Student: What surface does this antibody Fv cover on its target, an AlpA family transcriptional regulator from Rhodobacterales?

The target is: MSAARPSLAAGERTAAAMLDLPVTAFRRLVSMGALPQACRIGEFERWRIDDLRAILDGTAALPNEDFEI

The starting design is: VH: EVQLVQSGAEVKKPGASVKVSCKASGYTFTFYIVHWVRQAPGQGLEWIGGINPLFGTTKYRQKFQGRVTMTADTSTSTVYMELSSLRSEDTAVYYCARTHYLIEDDTGVFMTDVWGQGTLVTVSS VL: DVQVTQSPSSLSASVGDRVTITCRSSQSLDDPDDFSDLSWYLHKPGKAPQLLIYEVSNRFSGVPDRFSGSGSGTDFTLTISSLQPEDFATYYCMQHVGQTLTFGQGTKVEIK

Modelled complex:
């Protein structure tokens, strides 16, 4: 077996915790399309860590304003 | 100023396709979901589908599944809606609209606050 | 799928009248399994729809305070407390359920 690798994906409870959200708020993000639905790996549902990072970058400033220097 | 500017009116024959563009400005394009809504003459507003430009993920109303494709080009901040196999009943004004979401503690708030000017698509034999 | 029904389909009223439009949904906003929200739009011929009310009762920025929304569960109301000449329009409620949007059939408000 190769050396352990960092996780590429997280289950629902872990994904919500990584965003510091209650599971109910996390479910609303997914339900509303702000996050993609989970990938299915057999009978498990997992969210990509890269997607969790992307939503933070994409929604960090609400309301968003673009500006130039 | 936040704006959605759509491409111009189109006249098409039955069986053809149309691709309507919606160019966003004044805000960060990938932070908002874009929905497409149409209004046929004498009818109410009808949702077609939506796209999250950040992930490229889409959801279409079942009625349009298989005939509609939505895409986003982040380099030009433009969303496209392509509708194929046009019929006369597809004659309508097509609107794009952005929806933002707020994450506040335990709740999300969604607002569809900015709309494009509309694009008339006429399908005539 | 979700069904959203408005009442009335049309009405005529005078400037200064109180106008009430109702919206009923087949799916409650209180459903714990689905995120859902209800909003109201104004639509004038030749113009894009405009957001009036979001999250049942919150006025959108710049919307006059004569517009108010209320309701819960499956029953919702838009009220215009004192109708103005510029309020001639068609009004739509819209329910957001997950990624899908459902509009009511619209209520045309005509000013005498």
């Amino acid at each position: 077996m190769s050396a352990a690798r960092p996780s590429l994906a997280a289950g629902e409870r872990t994904a919500a915790a990584m965003l510091d959200l209650p599971v109910t708020a996390f479910r609303r993000l997914v339900s509303m399309g702000a996050l993609p639905q989970a990938c299915r790996i057999g009978e498990f549902e997992r969210w990509r860590i890269d997607d969790l990072r992307a939503i933070l970058d994409g929604t960090a400033a609400l309301p968003n304003e673009d500006f130039e220097i | 100023e936040v704006q959605l500017v759509q491409s111009g009116a189109e006249v098409k024959k039955p069986g053809a396709s149309v691709k309507v563009s919606c160019k966003a400005s004044g805000y960060t394009f990938t932070f908002y979901i874009v929905h497409w809504v149409r209004q046929a003459p004498g009818q109410g507003l009808e949702w077609i589908g939506g796209i999250n430009p950040l992930f490229g993920t889409t959801k279409y109303r079942q009625k349009f599944q298989g005939r509609v494709t939505m895409t986003a080009d982040t380099s030009t901040s433009t969303v496209y809606m392509e509708l194929s196999s046009l019929r006369s009943e597809d004659t309508a004004v097509y609107y794009c609209a952005r929806t933002h979401y707020l994450i506040e503690d335990d709740t999300g708030v969604f607002m569809t606050d900015v709309w494009g000017q509309g694009t008339l698509v006429t399908v005539s034999s | 799928d979700v069904q959203v029904t408005q009442s009335p389909s049309s009405l005529s009223a005078s400037v200064g009248d109180r106008v009430t439009i109702t919206c009923r949904s087949s799916q409650s906003l209180d459903d714990p399994d689905d995120f859902s929200d209800l909003s109201w739009y104004l639509h004038k011929p030749g113009k894009a729809p405009q957001l009036l009310i979001y999250e049942v009762s919150n006025r959108f920025s710049g919307v006059p305070d004569r517009f108010s929304g209320s309701g819960s569960g499956t029953d919702f109301t838009l009220t215009i407390s004192s109708l103005q000449p510029e309020d001639f329009a068609t009004y739509y409620c819209m329910q957001h359920v997950g990624q899908t949007l459902t509009f009511g059939q619209g209520t045309k408000v005509e000013i005498k």

Tutor: It covers a helix carrying Arg27, Arg28, Ser31 and Met32, the loop from Gly33 to Pro36, and another helix around Ile55. Target residues have no prefix, while H: and L: mark the binder's heavy and light chains, each numbered sequentially. All structures and binding effects here are computed, not measured, and may be mistaken.

Student: What does the swap L:G98W do?

Tutor: It is predicted to be damaging. L:Gly98 in CDR-L3 grazes Ser31 and Met32, and the variant cannot be placed reliably. Tryptophan may not fit there.

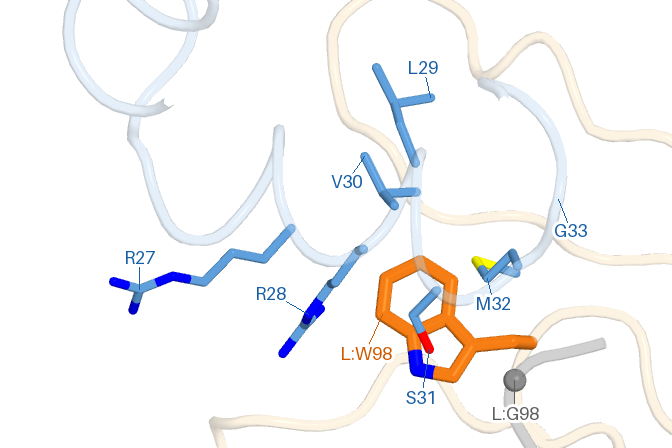
L:G98W overlaid on the earlier pose near target Ser31 and Met32, with the old side chain gray, the new orange and target residues blue. Here and below, any dashes link polar atoms that lie close in one sampled model; the text counts only contacts that most of the models share.

Student: And H:F55I + H:D105I?

Tutor: Computed binding goes down. H:Phe55 in CDR-H2 lies against Pro36, Asp51 and Ala54, whereas H:Asp105 has no lasting contact. Losing the ring is the likelier cause, but no dependable pose confirms it.

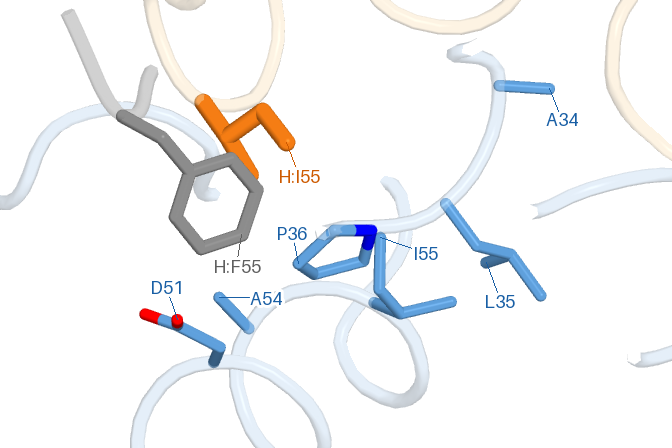
H:F55I near target Pro36, Asp51 and Ala54.

Student: What about L:D34V?

Tutor: Predicted binding is improved, making this the best design so far. The CDR-L1 aspartate has no stable partner, while valine brushes Arg28 and Ser31. Neighbouring L:Asp33 gains a salt bridge to Arg27, and H:Ile33 reaches Met32. Removing one charge may help this acidic loop settle.

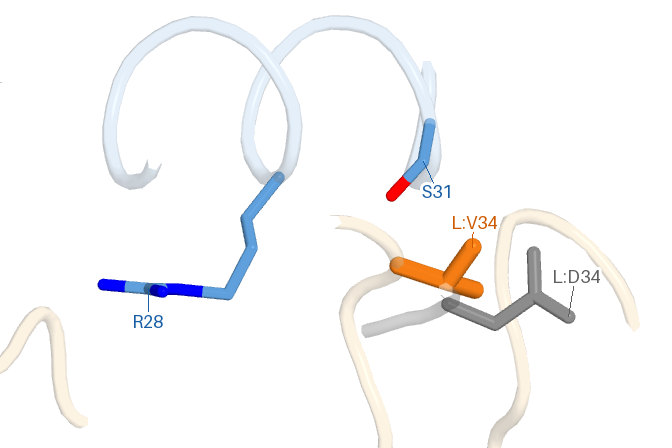
L:D34V beside target Arg28 and Ser31.

Student: With that valine kept, how does H:Y101N + L:D33E fare?

Tutor: It is expected to reduce affinity. Glutamate preserves the Arg27 salt bridge, but asparagine only skims Ala34, where H:Tyr101 of CDR-H3 rests. Lost aromatic packing may be responsible, although H:Ile103 gains contact with Ile55.

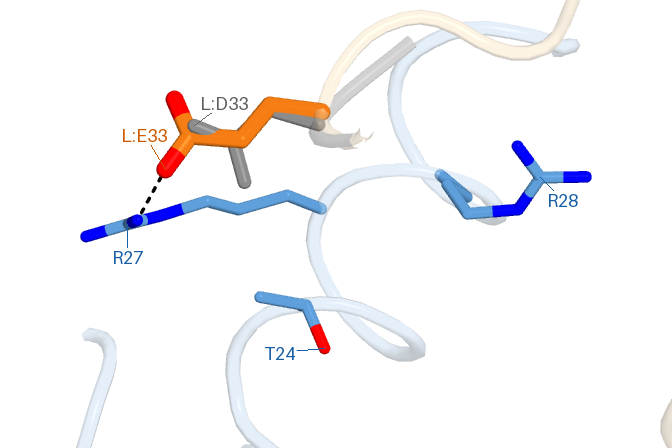
L:D33E with target Thr24, Arg27 and Arg28.

Student: And H:N52W + H:L102S?

Tutor: Computed binding goes down sharply, with no trustworthy pose. H:Asn52 in CDR-H2 hydrogen-bonds to the backbone of Gly33 and Ala34, a close fit that bulky tryptophan probably cannot reproduce. H:Leu102 has no steady contact, though its swap could also contribute.

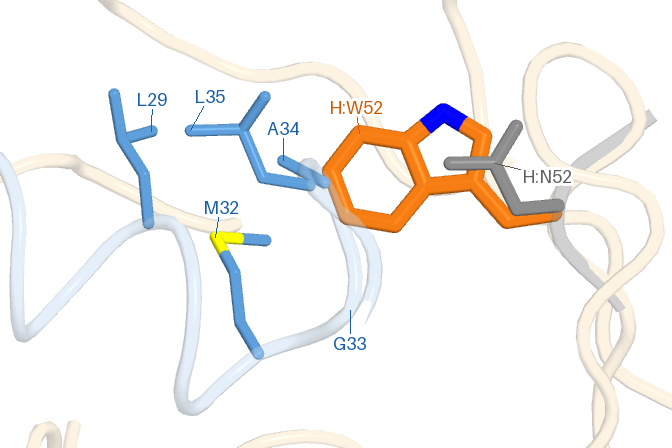
H:N52W overlaid on the earlier pose near target Gly33 and Ala34.

Student: What does H:L102Y do?

Tutor: Predicted binding is reduced. Neither side chain at this CDR-H3 position consistently meets the target, so the contacts do not explain it.

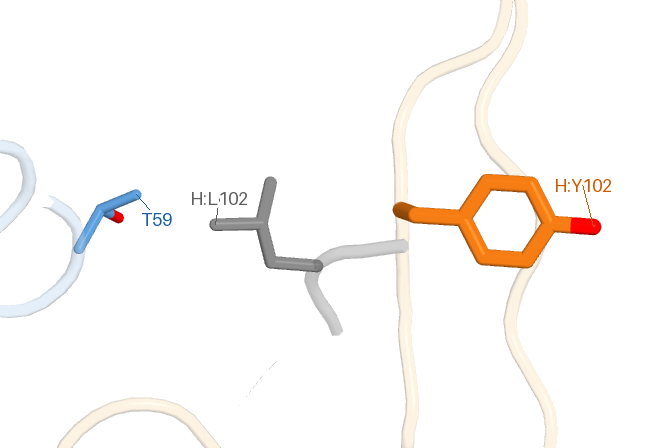
H:L102Y with target Thr59.

Student: How about H:Y101T + L:F35D?

Tutor: The pair is predicted to be severely damaging. L:Phe35 in CDR-L1 covers Arg28 and Met32. Aspartate forms a salt bridge with Arg28 and a hydrogen bond to Ser31 but leaves Met32, while H:Thr101 touches Met32 and Ala34. The pose shifts, parting L:Asp33 from Arg27 and H:Ile33 from Met32. New polar contacts apparently cannot make up for losing the rings.

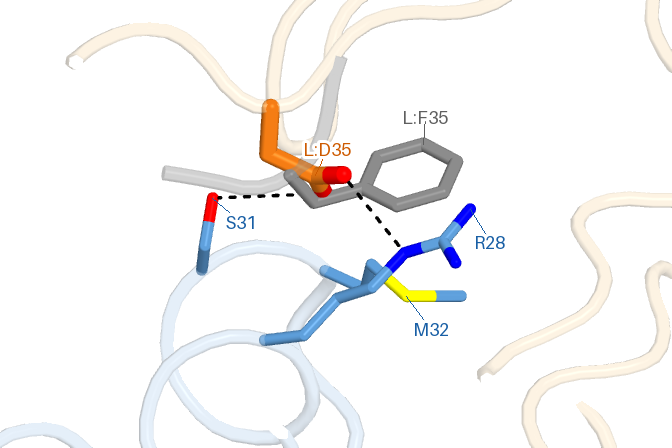
L:F35D with target Arg28, Ser31 and Met32.

Student: And H:F55V + L:D33N?

Tutor: This variant is expected to reduce affinity greatly. It removes both the ring lying on Pro36 and Ile55 and the charge paired with Arg27. Its placement is uncertain, and either loss could matter.

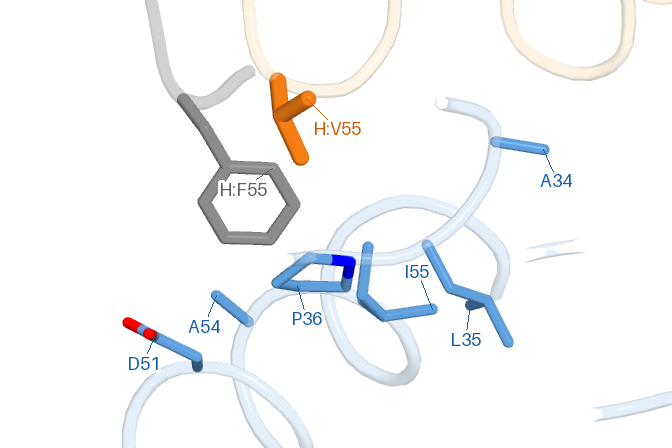
H:F55V near target Pro36, Asp51 and Ile55.

Student: What happens with L:P32E?

Tutor: Computed binding goes down. L:Pro32 hydrogen-bonds through its backbone to Arg28, whereas glutamate merely brushes Thr24 and Arg28. H:Leu54 also leaves Ala54. Proline's rigidity may serve CDR-L1 better than another negative charge.

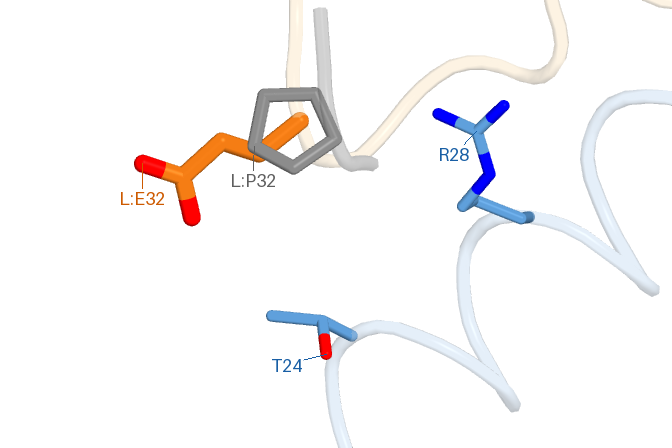
L:P32E beside target Thr24 and Arg28.

Student: And H:F55L?

Tutor: Predicted binding is greatly reduced. Leucine keeps Pro36 and Ile55 and adds Leu35, but gives up Asp51 and Ala54, and H:Leu54 loses Ala54 too. This lone swap suggests that spanning loop and helix takes a broad ring, beyond simple hydrophobicity.

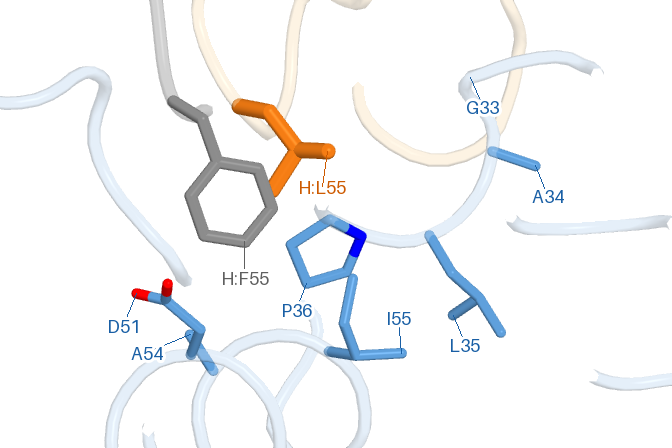
H:F55L among target Leu35, Pro36, Asp51, Ala54 and Ile55.

Student: What about H:F31R + H:T99L?

Tutor: The pair is predicted to be advantageous and joins the best design so far. H:Phe31 in CDR-H1 rests on Gly58 and Thr59; arginine stays against Thr59 and hydrogen-bonds to its backbone. In CDR-H3, H:Leu99 grazes Met32 just as threonine does. Exposed backbone plausibly suits a hydrogen-bond donor, but neither swap is tested alone.

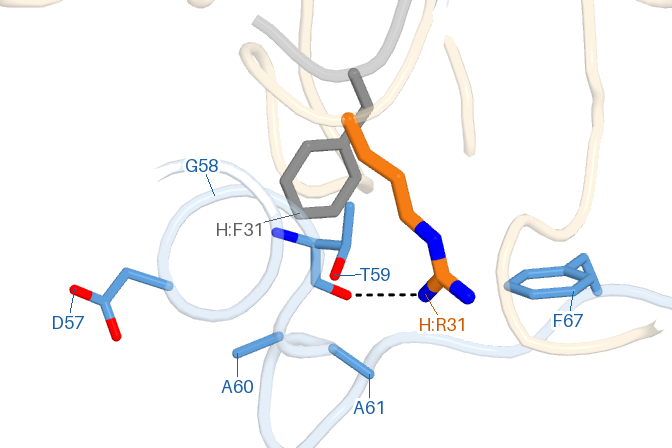
H:F31R near target Gly58 and Thr59.

Student: How does H:N52A + H:F55A compare?

Tutor: Computed binding goes down steeply, and no reliable pose emerges. Alanine's methyl group can supply neither asparagine's hydrogen bond to Gly33 nor phenylalanine's reach across Pro36, Asp51 and Ile55, which probably leaves CDR-H2 poorly anchored.

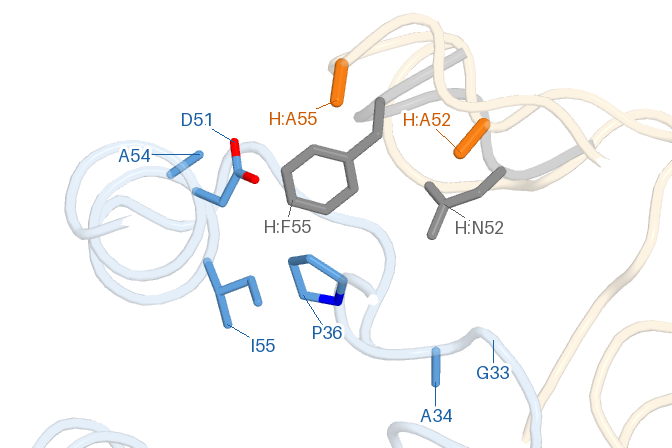
H:N52A + H:F55A near target Gly33, Pro36 and Ile55.

Student: And H:R31F + L:V34G?

Tutor: It is predicted to be highly damaging. Restoring phenylalanine removes the Thr59 hydrogen bond, and glycine drops valine's light touch on Arg28 and Ser31. L:Pro32 also loses Arg28, and L:Asp33 loses Arg27. Glycine may loosen CDR-L1, though the swaps' shares are unknown.

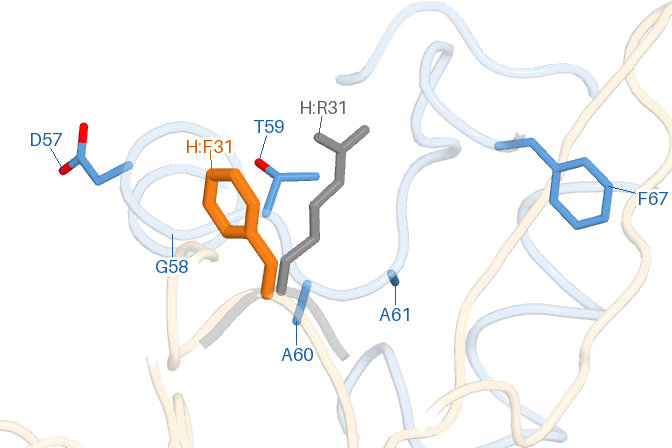
H:R31F near target Gly58 and Thr59.

Student: What does H:G26H + L:Q99Y do?

Tutor: Predicted binding is much reduced. Tyrosine keeps L:Gln99's backbone hydrogen bond with Ser31 and its packing against Met32 and Gly33, while histidine in CDR-H1 loses a faint Glu65 contact. In CDR-H3, H:Tyr101 leaves Met32 and H:Ile103 leaves Leu29, although H:Leu102 gains Ile69. The harm may be indirect.

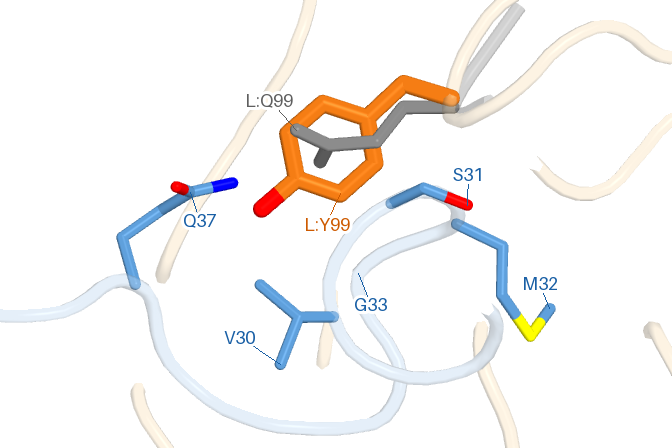
L:Q99Y with target Ser31, Met32 and Gly33.

Student: And H:G108V?

Tutor: It is predicted to be tolerated, with binding about unchanged, and is not carried forward. Unlike glycine, this CDR-H3 valine reaches Ala25 and Leu29. Leu29 also gains H:Tyr101 but loses H:Ile103, so packing may just be redistributed.

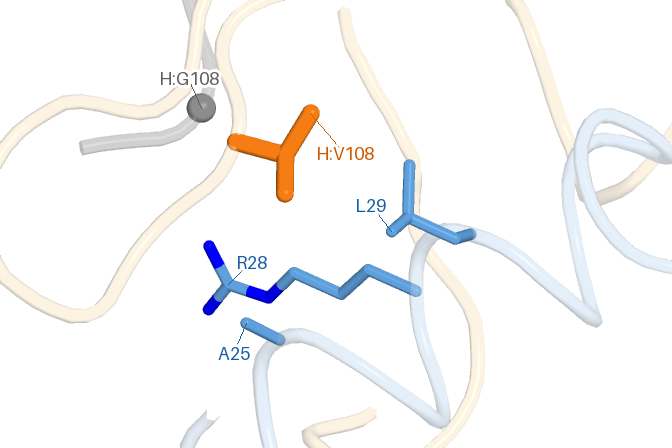
H:G108V beside target Ala25, Arg28 and Leu29.

Student: How about H:Y27K + H:F55L?

Tutor: Together they are expected to reduce affinity. Lysine in CDR-H1 lies against Glu65, which tyrosine only brushes, but leucine again trades Asp51 for Leu35. The pose moves, and H:Arg31 loses its packing on Thr59. The drop fits the earlier loss with H:F55L alone.

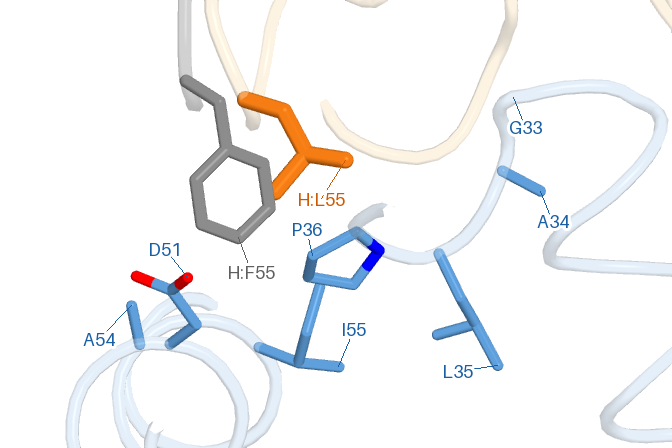
H:F55L near target Leu35, Pro36, Asp51 and Ile55.

Student: And H:F110A + L:H96Q?

Tutor: Computed binding goes up, and both swaps are kept. H:Phe110 in CDR-H3 presses on Leu29 and Met32, whereas alanine only skims Met32, as both L:His96 and L:Gln96 do from CDR-L3. L:Val34 now settles against Ser31. Less bulk may let the light chain sit closer, but the contacts do not clearly explain the gain or separate the swaps.

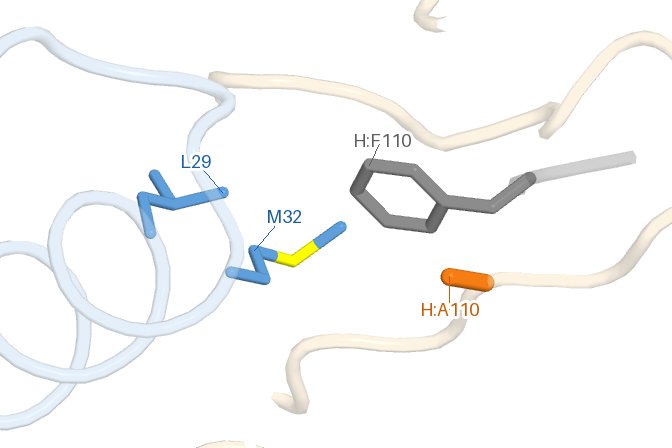
H:F110A with target Leu29 and Met32.

Student: Which design comes out best overall?

Tutor: The one carrying H:F31R + H:T99L + H:F110A + L:D34V + L:H96Q. Its predicted binding is greatly improved over the start, with moderate confidence in the modelled interface.

Its sequence is: VH: EVQLVQSGAEVKKPGASVKVSCKASGYTFTRYIVHWVRQAPGQGLEWIGGINPLFGTTKYRQKFQGRVTMTADTSTSTVYMELSSLRSEDTAVYYCARLHYLIEDDTGVAMTDVWGQGTLVTVSS VL: DVQVTQSPSSLSASVGDRVTITCRSSQSLDDPDVFSDLSWYLHKPGKAPQLLIYEVSNRFSGVPDRFSGSGSGTDFTLTISSLQPEDFATYYCMQQVGQTLTFGQGTKVEIK

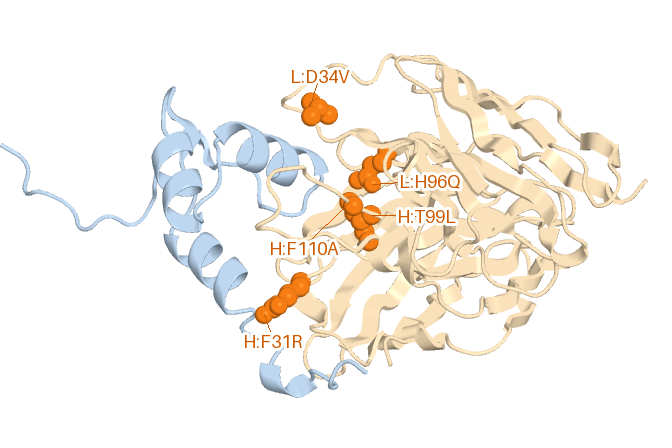
The whole final complex, with the target pale blue, the binder pale orange and side chains that differ from the start as orange spheres.

Student: So what does this target want from a binder?

Tutor: The predictions favor an aromatic ring at H:55 across Pro36, Asp51 and Ile55, the clearest preference. On evidence from paired swaps, they also favor a compact hydrogen-bonding residue at H:52 for the Gly33 backbone, and rings at H:101 and L:35 around Met32. Facing Arg27, Arg28 and Ser31, they prefer proline at L:32, an acid at L:33 and valine at L:34. Arginine at H:31 with leucine at H:99, and alanine at H:110 with glutamine at L:96, are supported as pairs.

They argue against shrinking H:Phe55, putting tryptophan at L:98 or tyrosine at H:102, and adding acids to CDR-L1 merely because target arginines are nearby. Large rings at H:52 or L:99 and glycine at L:34 also look risky, though each appears only alongside another swap.